Edits to a minibinder against a Chloroflexota CBS domain-containing protein

Target, a CBS domain-containing protein from Chloroflexota: MSLKQELMSERVAHLDLSKFCQVPGGTAVRAALAEMRQSKTNVCLVTEANNLVGILTERDVLTKVATAPENLNVAVDEIMTANPITVTPDISAAEALWLMDDKKFRNLPVVDETGKIMGSMTHQAVISFLAARYPVEVLNRPPRPDQFPRKQEGG

Starting minibinder, 66 residues: MTDKQKSHELMPKLLRFLQNNGIPLIGMSKEEFRRQMKIFAKEVLGGELSDVHIRNMEFSFDVINQ

Folding the sequences together gives this model.
Amino acid sequence: MSLKQELMSERVAHLDLSKFCQVPGGTAVRAALAEMRQSKTNVCLVTEANNLVGILTERDVLTKVATAPENLNVAVDEIMTANPITVTPDISAAEALWLMDDKKFRNLPVVDETGKIMGSMTHQAVISFLAARYPVEVLNRPPRPDQFPRKQEGG
Amino acid sequence: MTDKQKSHELMPKLLRFLQNNGIPLIGMSKEEFRRQMKIFAKEVLGGELSDVHIRNMEFSFDVINQ
Repeated sequence: MSLKQELMSERVAHLDLSKFCQVPGGTAVRAALAEMRQSKTNVCLVTEANNLVGILTERDVLTKVATAPENLNVAVDEIMTANPITVTPDISAAEALWLMDDKKFRNLPVVDETGKIMGSMTHQAVISFLAARYPVEVLNRPPRPDQFPRKQEGG
Repeated sequence: MTDKQKSHELMPKLLRFLQNNGIPLIGMSKEEFRRQMKIFAKEVLGGELSDVHIRNMEFSFDVINQ
């Protein structure tokens, strides 16, 4: 079975969606960053009344906080990406990957039809899925015996 | 464009480099950040970062990873 066929048959719900943290709207940026550091995650999902209302990413933090440290004290609502695109857990991993590649997303929030946050999909979740199923093919690539075997002309 | 502005543009490029390698920036140790800056400079920029760029990028790192 090809990798494409595996991804087309596998649903997003079966991937590791756990690489996110979550804070309520109104949370100070400083507190959201602390949660991201403690959880070792690169995305924070922002909620109001149990609804997803935003996403705070490493890019938001770099572009809006690192350059203006006073923003550590404002609510995440001021710097987050509001109303992000989401997917349901029932779509195929292949469809979700196509959306991520098309829109240049590194993190795709997964929300079920009732509005429950199921998690965040990443490319790493797909890599981990493949490594669990094809550990020999992923881990035991033939060694490269000549890492520097000869001069190359410039390519 | 000022050195601070140039460093502001370099940090998003570094972030993209790290993301392409599956390496999170938030939660990274300072030692690892310095190592990644050197790799980034060599592989993406084709050179070395100036001392000013290094200081500004480390300041940004410290704000994020305080």

The site combined a nonpolar patch on the target's helices (Val61, Leu62, Val65, Pro69 and Leu72, with Ala66 in a loop) and the charged target residues Arg30, Arg37, Glu58, Arg59 and Arg106. The binder met it with its first helix, the loop after that helix, and its third helix and tail. All structures and effects on binding described here were computed, and none was measured. Each edit was made to the parent, meaning the best binder design up to that point.

Asn65Glu put an acid in the binder's tail, where the asparagine had rested against target Arg37. Predicted affinity decreased. Despite their opposite charges, the glutamate hardly reached Arg37. Elsewhere, binder Asn20 lost its hydrogen bond to target Arg106 and binder Arg16 moved away from target Arg59, suggesting a shift in how the binder sat.

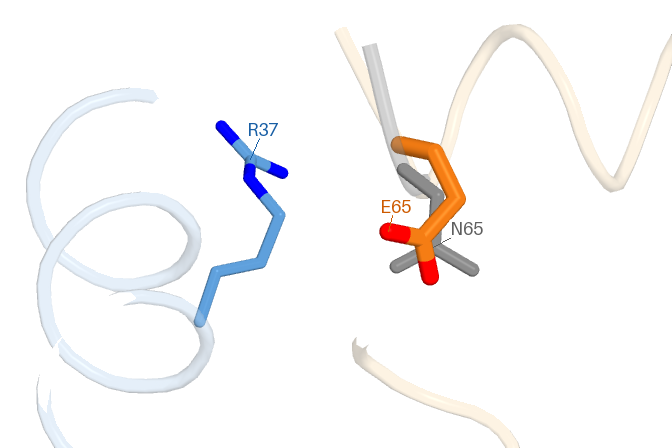
Asn65Glu beside target Arg37, with the old side chain in gray, the new one in orange and target residues in blue. Throughout, dashed lines are the polar contacts of just the one model drawn; the text follows the consensus of the predictions, so the two can differ.

Asn65Lys gave the same neighbor of target Arg37 a positive charge. This edit was predicted to weaken binding greatly, and the binder could no longer be placed reliably on the target. Repulsion from Arg37 may have contributed, although the loss with glutamate suggested that charge was only part of the explanation.

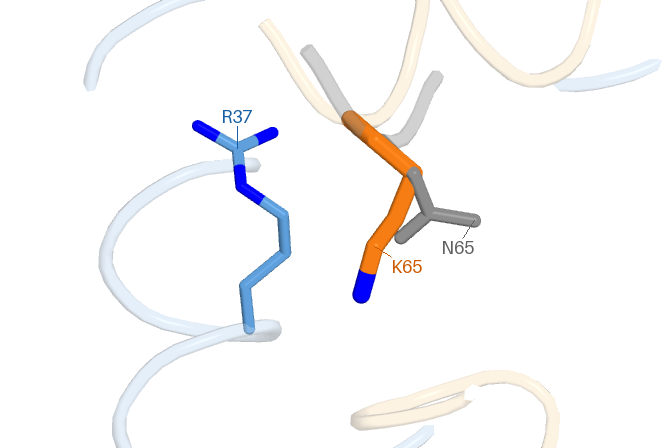
Asn65Lys laid onto the parent's pose, near target Arg37.

Ser60Thr added a methyl group to a serine in the binder's third helix that only grazed target Ala66. Predicted affinity fell sharply. No dependable bound arrangement emerged, so the cause was uncertain, but a side chain that branches at its beta carbon, next to the backbone, may have been awkward here.

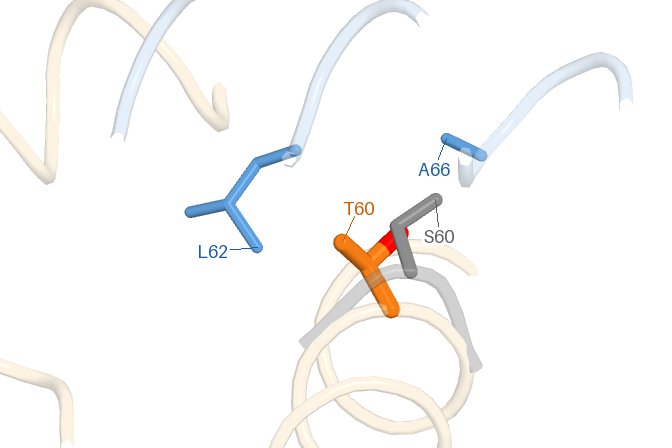
Ser60Thr with target Leu62 and Ala66.

Ser60Ala instead removed the hydroxyl from that serine beside target Ala66. The edit was expected to reduce affinity. Alanine made the same marginal contact, and binder Arg16 no longer lay near target Arg59. Neither observation explained the loss, though small size alone did not seem to be enough.

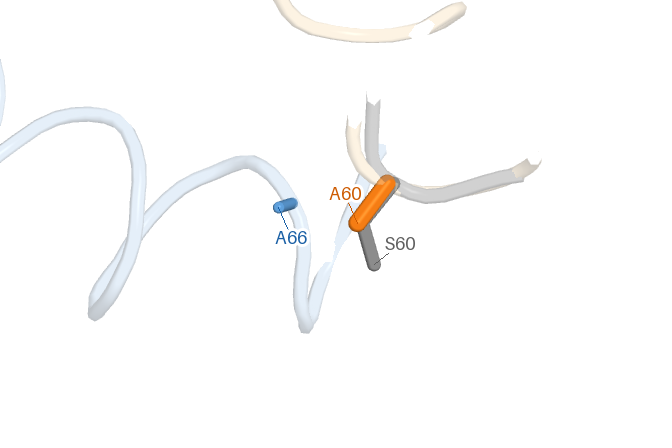
Ser60Ala next to target Ala66.

Ile64Ser replaced a third-helix residue whose side chain lay against target Val61 and Ala66 and whose backbone hydrogen-bonded to target Arg37. Binding was predicted to diminish greatly, and the binder's position became uncertain. A small polar side chain probably could not cover the nonpolar surface that isoleucine had buried.

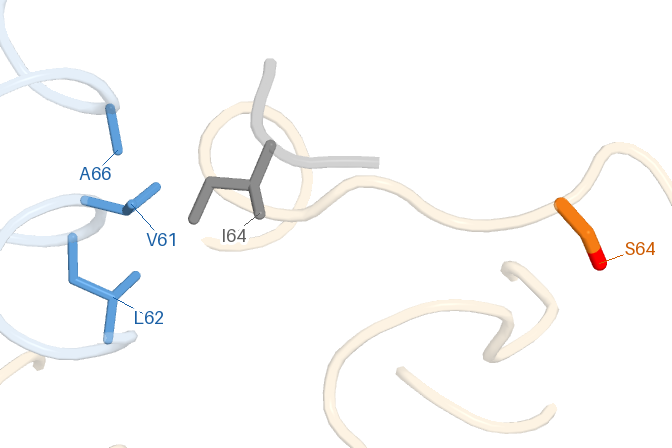
Ile64Ser overlaid on the parent's pose, with target Val61, Leu62 and Ala66.

In the binder's loop, Leu25 touched target Leu62 and made a backbone hydrogen bond to target Glu58. Leu25Asn swapped it for a polar residue of similar size. The result was a large decrease in predicted affinity, with no trustworthy model of the complex. Leucine's nonpolar packing may have been what held the loop in position for that hydrogen bond.

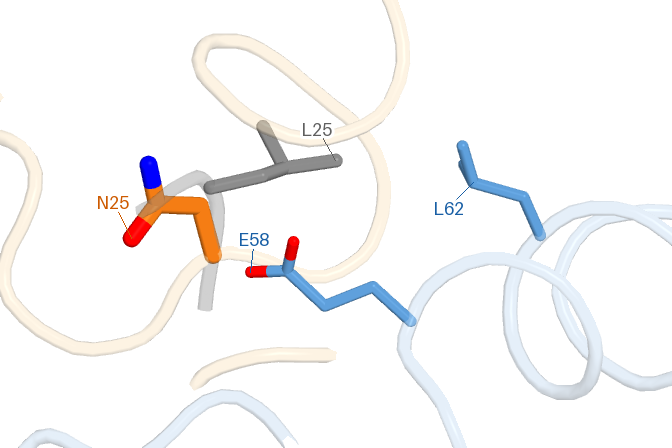
Leu25Asn placed on the parent's pose, with target Glu58 and Leu62.

Pro24Gln changed the preceding loop residue, which had only brushed target Glu58. It was predicted to strengthen binding, and this design became the parent. The glutamine hydrogen-bonded to the backbone of target Thr41 and settled against target Thr41 and Asn42. The gain likely came from a longer polar side chain reaching a target loop whose backbone offered a partner for its amide.

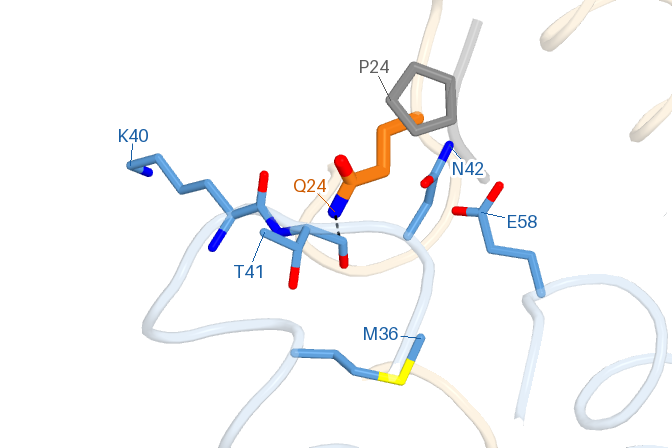
Pro24Gln among target Met36, Lys40, Thr41, Asn42 and Glu58.

In the new parent, Gln19 of the binder's first helix leaned on target Arg106 and hydrogen-bonded to it. The edit Gln19Arg was expected to reduce affinity severely. Arginine still touched Arg106, but the hydrogen bond gave way to two positive charges close together, a likely source of the penalty. Binder Ile26 also lost a contact with target Leu33.

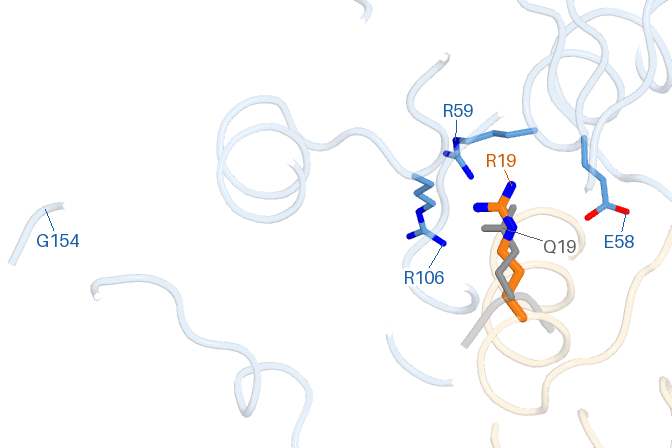
Gln19Arg with target Glu58, Arg59, Arg106 and Gly154.

Ile64Trp put a large aromatic ring where isoleucine had met target Val61 and Ala66. Predicted affinity dropped steeply, and the design found no well-defined place on the target. Tryptophan was probably too bulky. Together with the serine result, this suggested a space suited to a medium-sized nonpolar side chain.

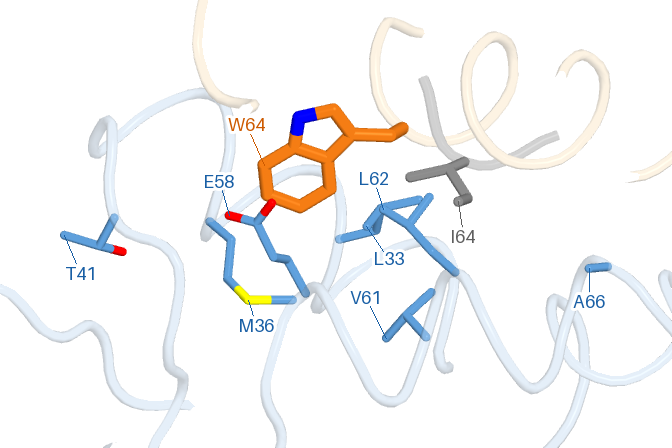
Ile64Trp with surrounding target residues, including Leu33, Met36, Val61, Leu62 and Ala66.

Arg16Asn removed a positive charge from the first helix that, in this parent, sat near target Arg106. Predicted binding was essentially unchanged, and the edit was not carried forward. Asparagine formed a hydrogen bond to target Arg59. Trading a like-charge pairing for a hydrogen bond looked favorable, and the contacts did not explain why it brought no gain.

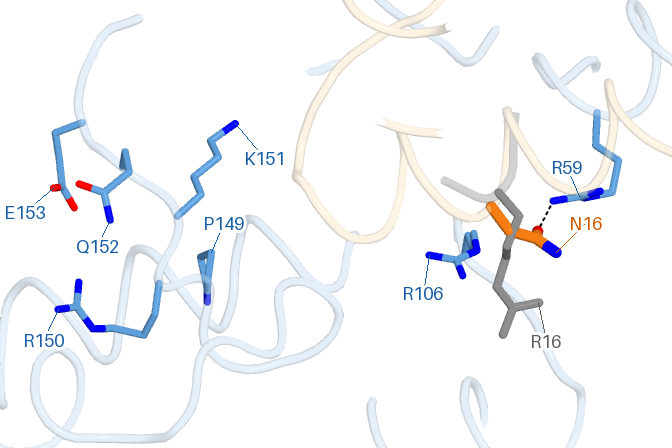
Arg16Asn with target Arg59, Arg106 and the stretch from Pro149 to Glu153.

Val63Lys introduced a charge where the third-helix valine nestled among target Val65, Ala66, Pro69 and Leu72. The edit was predicted to diminish binding drastically. The bound arrangement was left in doubt, but these nonpolar neighbors would presumably offer little to compensate a lysine for losing its surrounding water.

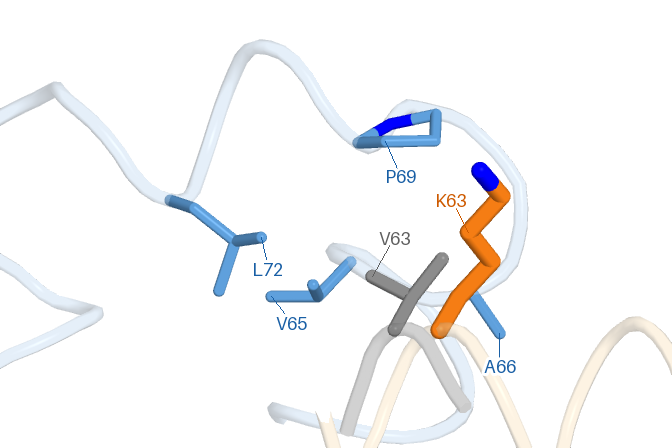
Val63Lys with target Val65, Ala66, Pro69 and Leu72.

Ile26Val trimmed one carbon from a loop residue that contacted target Leu33, Met36, Arg37 and Glu58. Affinity was predicted to decrease. Valine kept the backbone hydrogen bond to Glu58 and the rest of the packing, but fell short of Leu33. The extra reach of isoleucine probably filled this part of the site better.

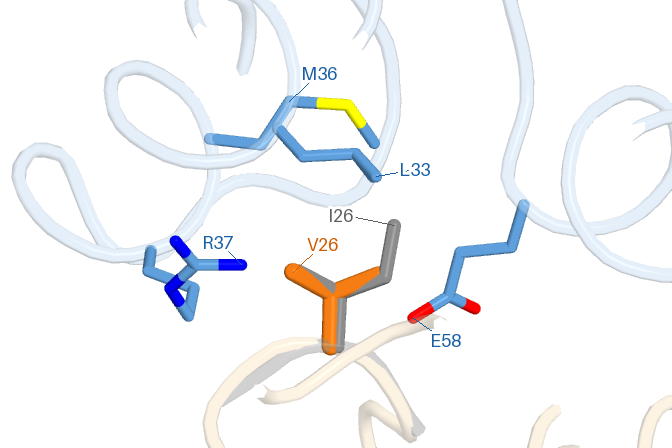
Ile26Val with target Leu33, Met36, Arg37 and Glu58.

Ser60Val placed a nonpolar branched residue at the serine's glancing contact with target Ala66. A large loss of affinity was predicted, and the binder had no reliable placement. Valine and threonine share a shape and both fared worse than alanine, which pointed to bulk or branching as the larger problem at this position.

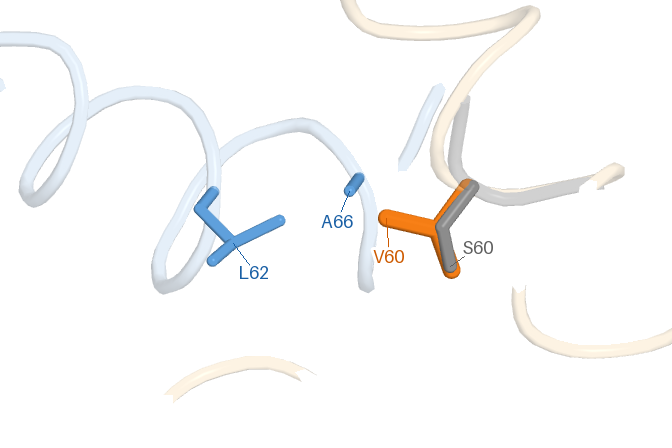
Ser60Val superimposed on the parent's pose, with target Leu62 and Ala66.

Val63Leu lengthened the side chain facing target Val65, Ala66, Pro69 and Leu72 while keeping it nonpolar. It was predicted to weaken binding substantially. With no convincing complex to inspect, shape was a plausible explanation: leucine branches one carbon farther from the backbone than valine and may not have fitted the same patch.

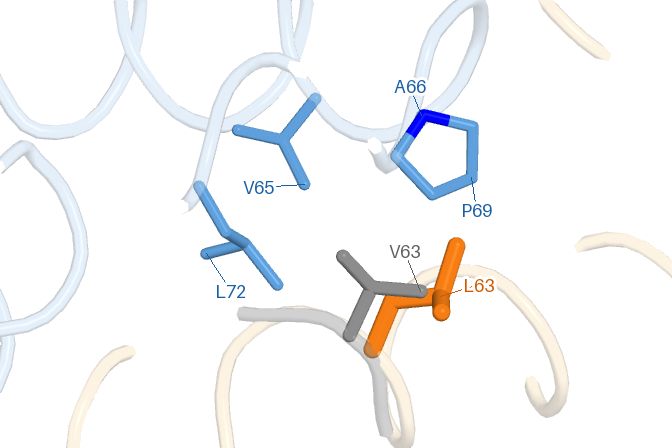
Val63Leu with target Val65, Ala66, Pro69 and Leu72.

Gln19His exchanged the amide that hydrogen-bonded to target Arg106 for an imidazole ring. The edit was expected to reduce affinity. Histidine left Arg106 and instead touched and hydrogen-bonded to target Glu58. The new pairing apparently did not make up for the old one, which both replacements of Gln19 had given up.

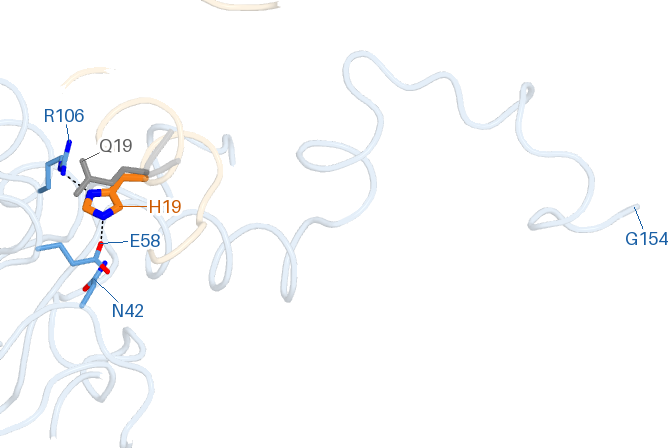
Gln19His with target Asn42, Glu58, Arg106 and Gly154.

Gly27His added a side chain to a loop glycine that scarcely met target Arg37. Predicted affinity decreased greatly, and the binder's position could not be established. Glycine permits backbone angles that other residues resist, so histidine may have distorted the loop carrying binder Leu25 and Ile26, or simply lacked room.

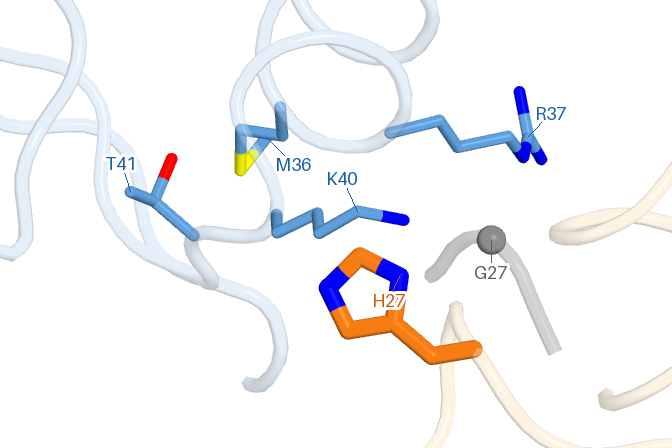
Gly27His with target Met36, Arg37, Lys40 and Thr41.

Pro12Leu replaced a proline within the first helix that made only faint contact with target Leu62. The edit was predicted to boost binding greatly, and it joined Pro24Gln in the parent. Leucine lay against target Arg59 and Leu62. Binder Leu25 regained the contact with Leu62 that it had made in the starting design, while binder Ile26 lost touch with target Leu33. Fuller burial of Leu62 likely helped, and removing a proline, which cannot donate a backbone hydrogen bond, may also have steadied the helix.

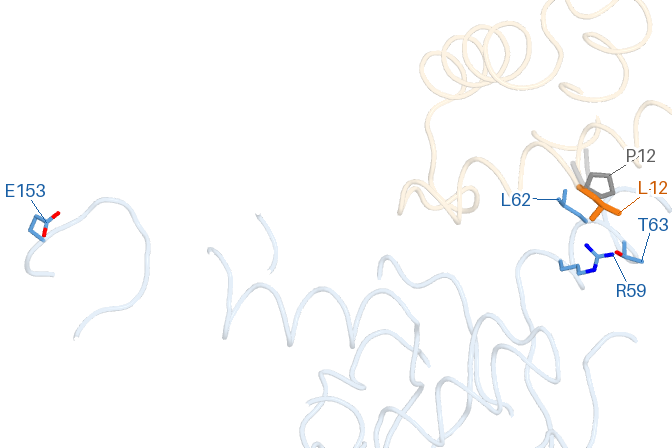
Pro12Leu with target Arg59, Leu62, Thr63 and Glu153.

Val63Ile added a carbon to the valine that sat against target Val65, Ala66, Pro69 and Leu72. Predicted affinity stayed about level, so the parent kept valine. Isoleucine held those contacts except Leu72, and binder Phe59 came away from target Pro69. Isoleucine shares valine's beta branch, which may explain why it was tolerated where leucine was not, although the two were tried in different parents.

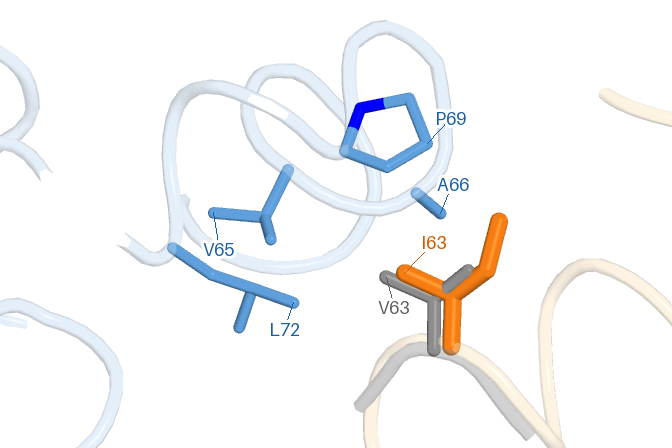
Val63Ile with target Val65, Ala66, Pro69 and Leu72.

The best design overall carried Pro12Leu and Pro24Gln. It was predicted to bind far more strongly than the starting design, and its interface was modelled with confidence.

Final sequence: MTDKQKSHELMLKLLRFLQNNGIQLIGMSKEEFRRQMKIFAKEVLGGELSDVHIRNMEFSFDVINQ

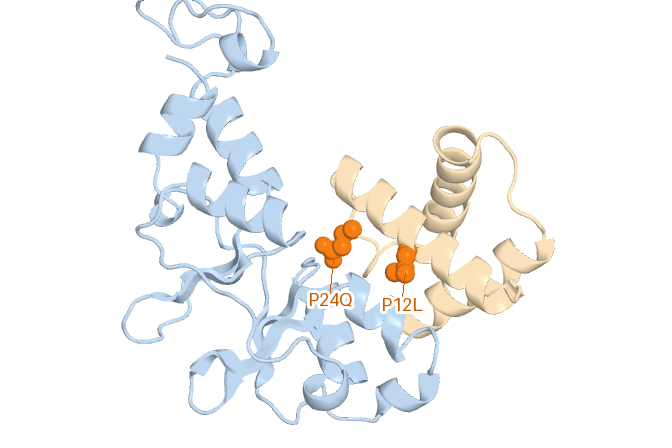
The whole final complex, with the target in pale blue, the binder in pale orange and the side chains of binder Leu12 and Gln24 as orange spheres.

Taken together, the predictions favored well-fitted nonpolar side chains over the target's helices. Target Leu62 was covered by binder Met11, Leu12, Leu15 and Leu25, with leucine much preferred to proline at position 12 and to asparagine at 25. Binder position 26 did better with isoleucine than valine, and the backbone there and at 25 hydrogen-bonded to target Glu58. In the third helix, the predictions favored valine or isoleucine at 63, against target Val65, Ala66 and Pro69, and isoleucine at 64, against target Val61 and Ala66.

Around that core, they favored neutral amides on the binder: Gln24 reaching the backbone of target Thr41, Gln19 beside target Arg106, and Asn65 in the tail. Binder position 16 accepted arginine or asparagine, while Gly27 and Ser60 were best left alone. The edits predicted to cost most were positive charges at 19 and 65 near the target's arginines, polar or charged residues at 25, 63 and 64, and extra or differently shaped bulk at 27, 60, 63 and 64.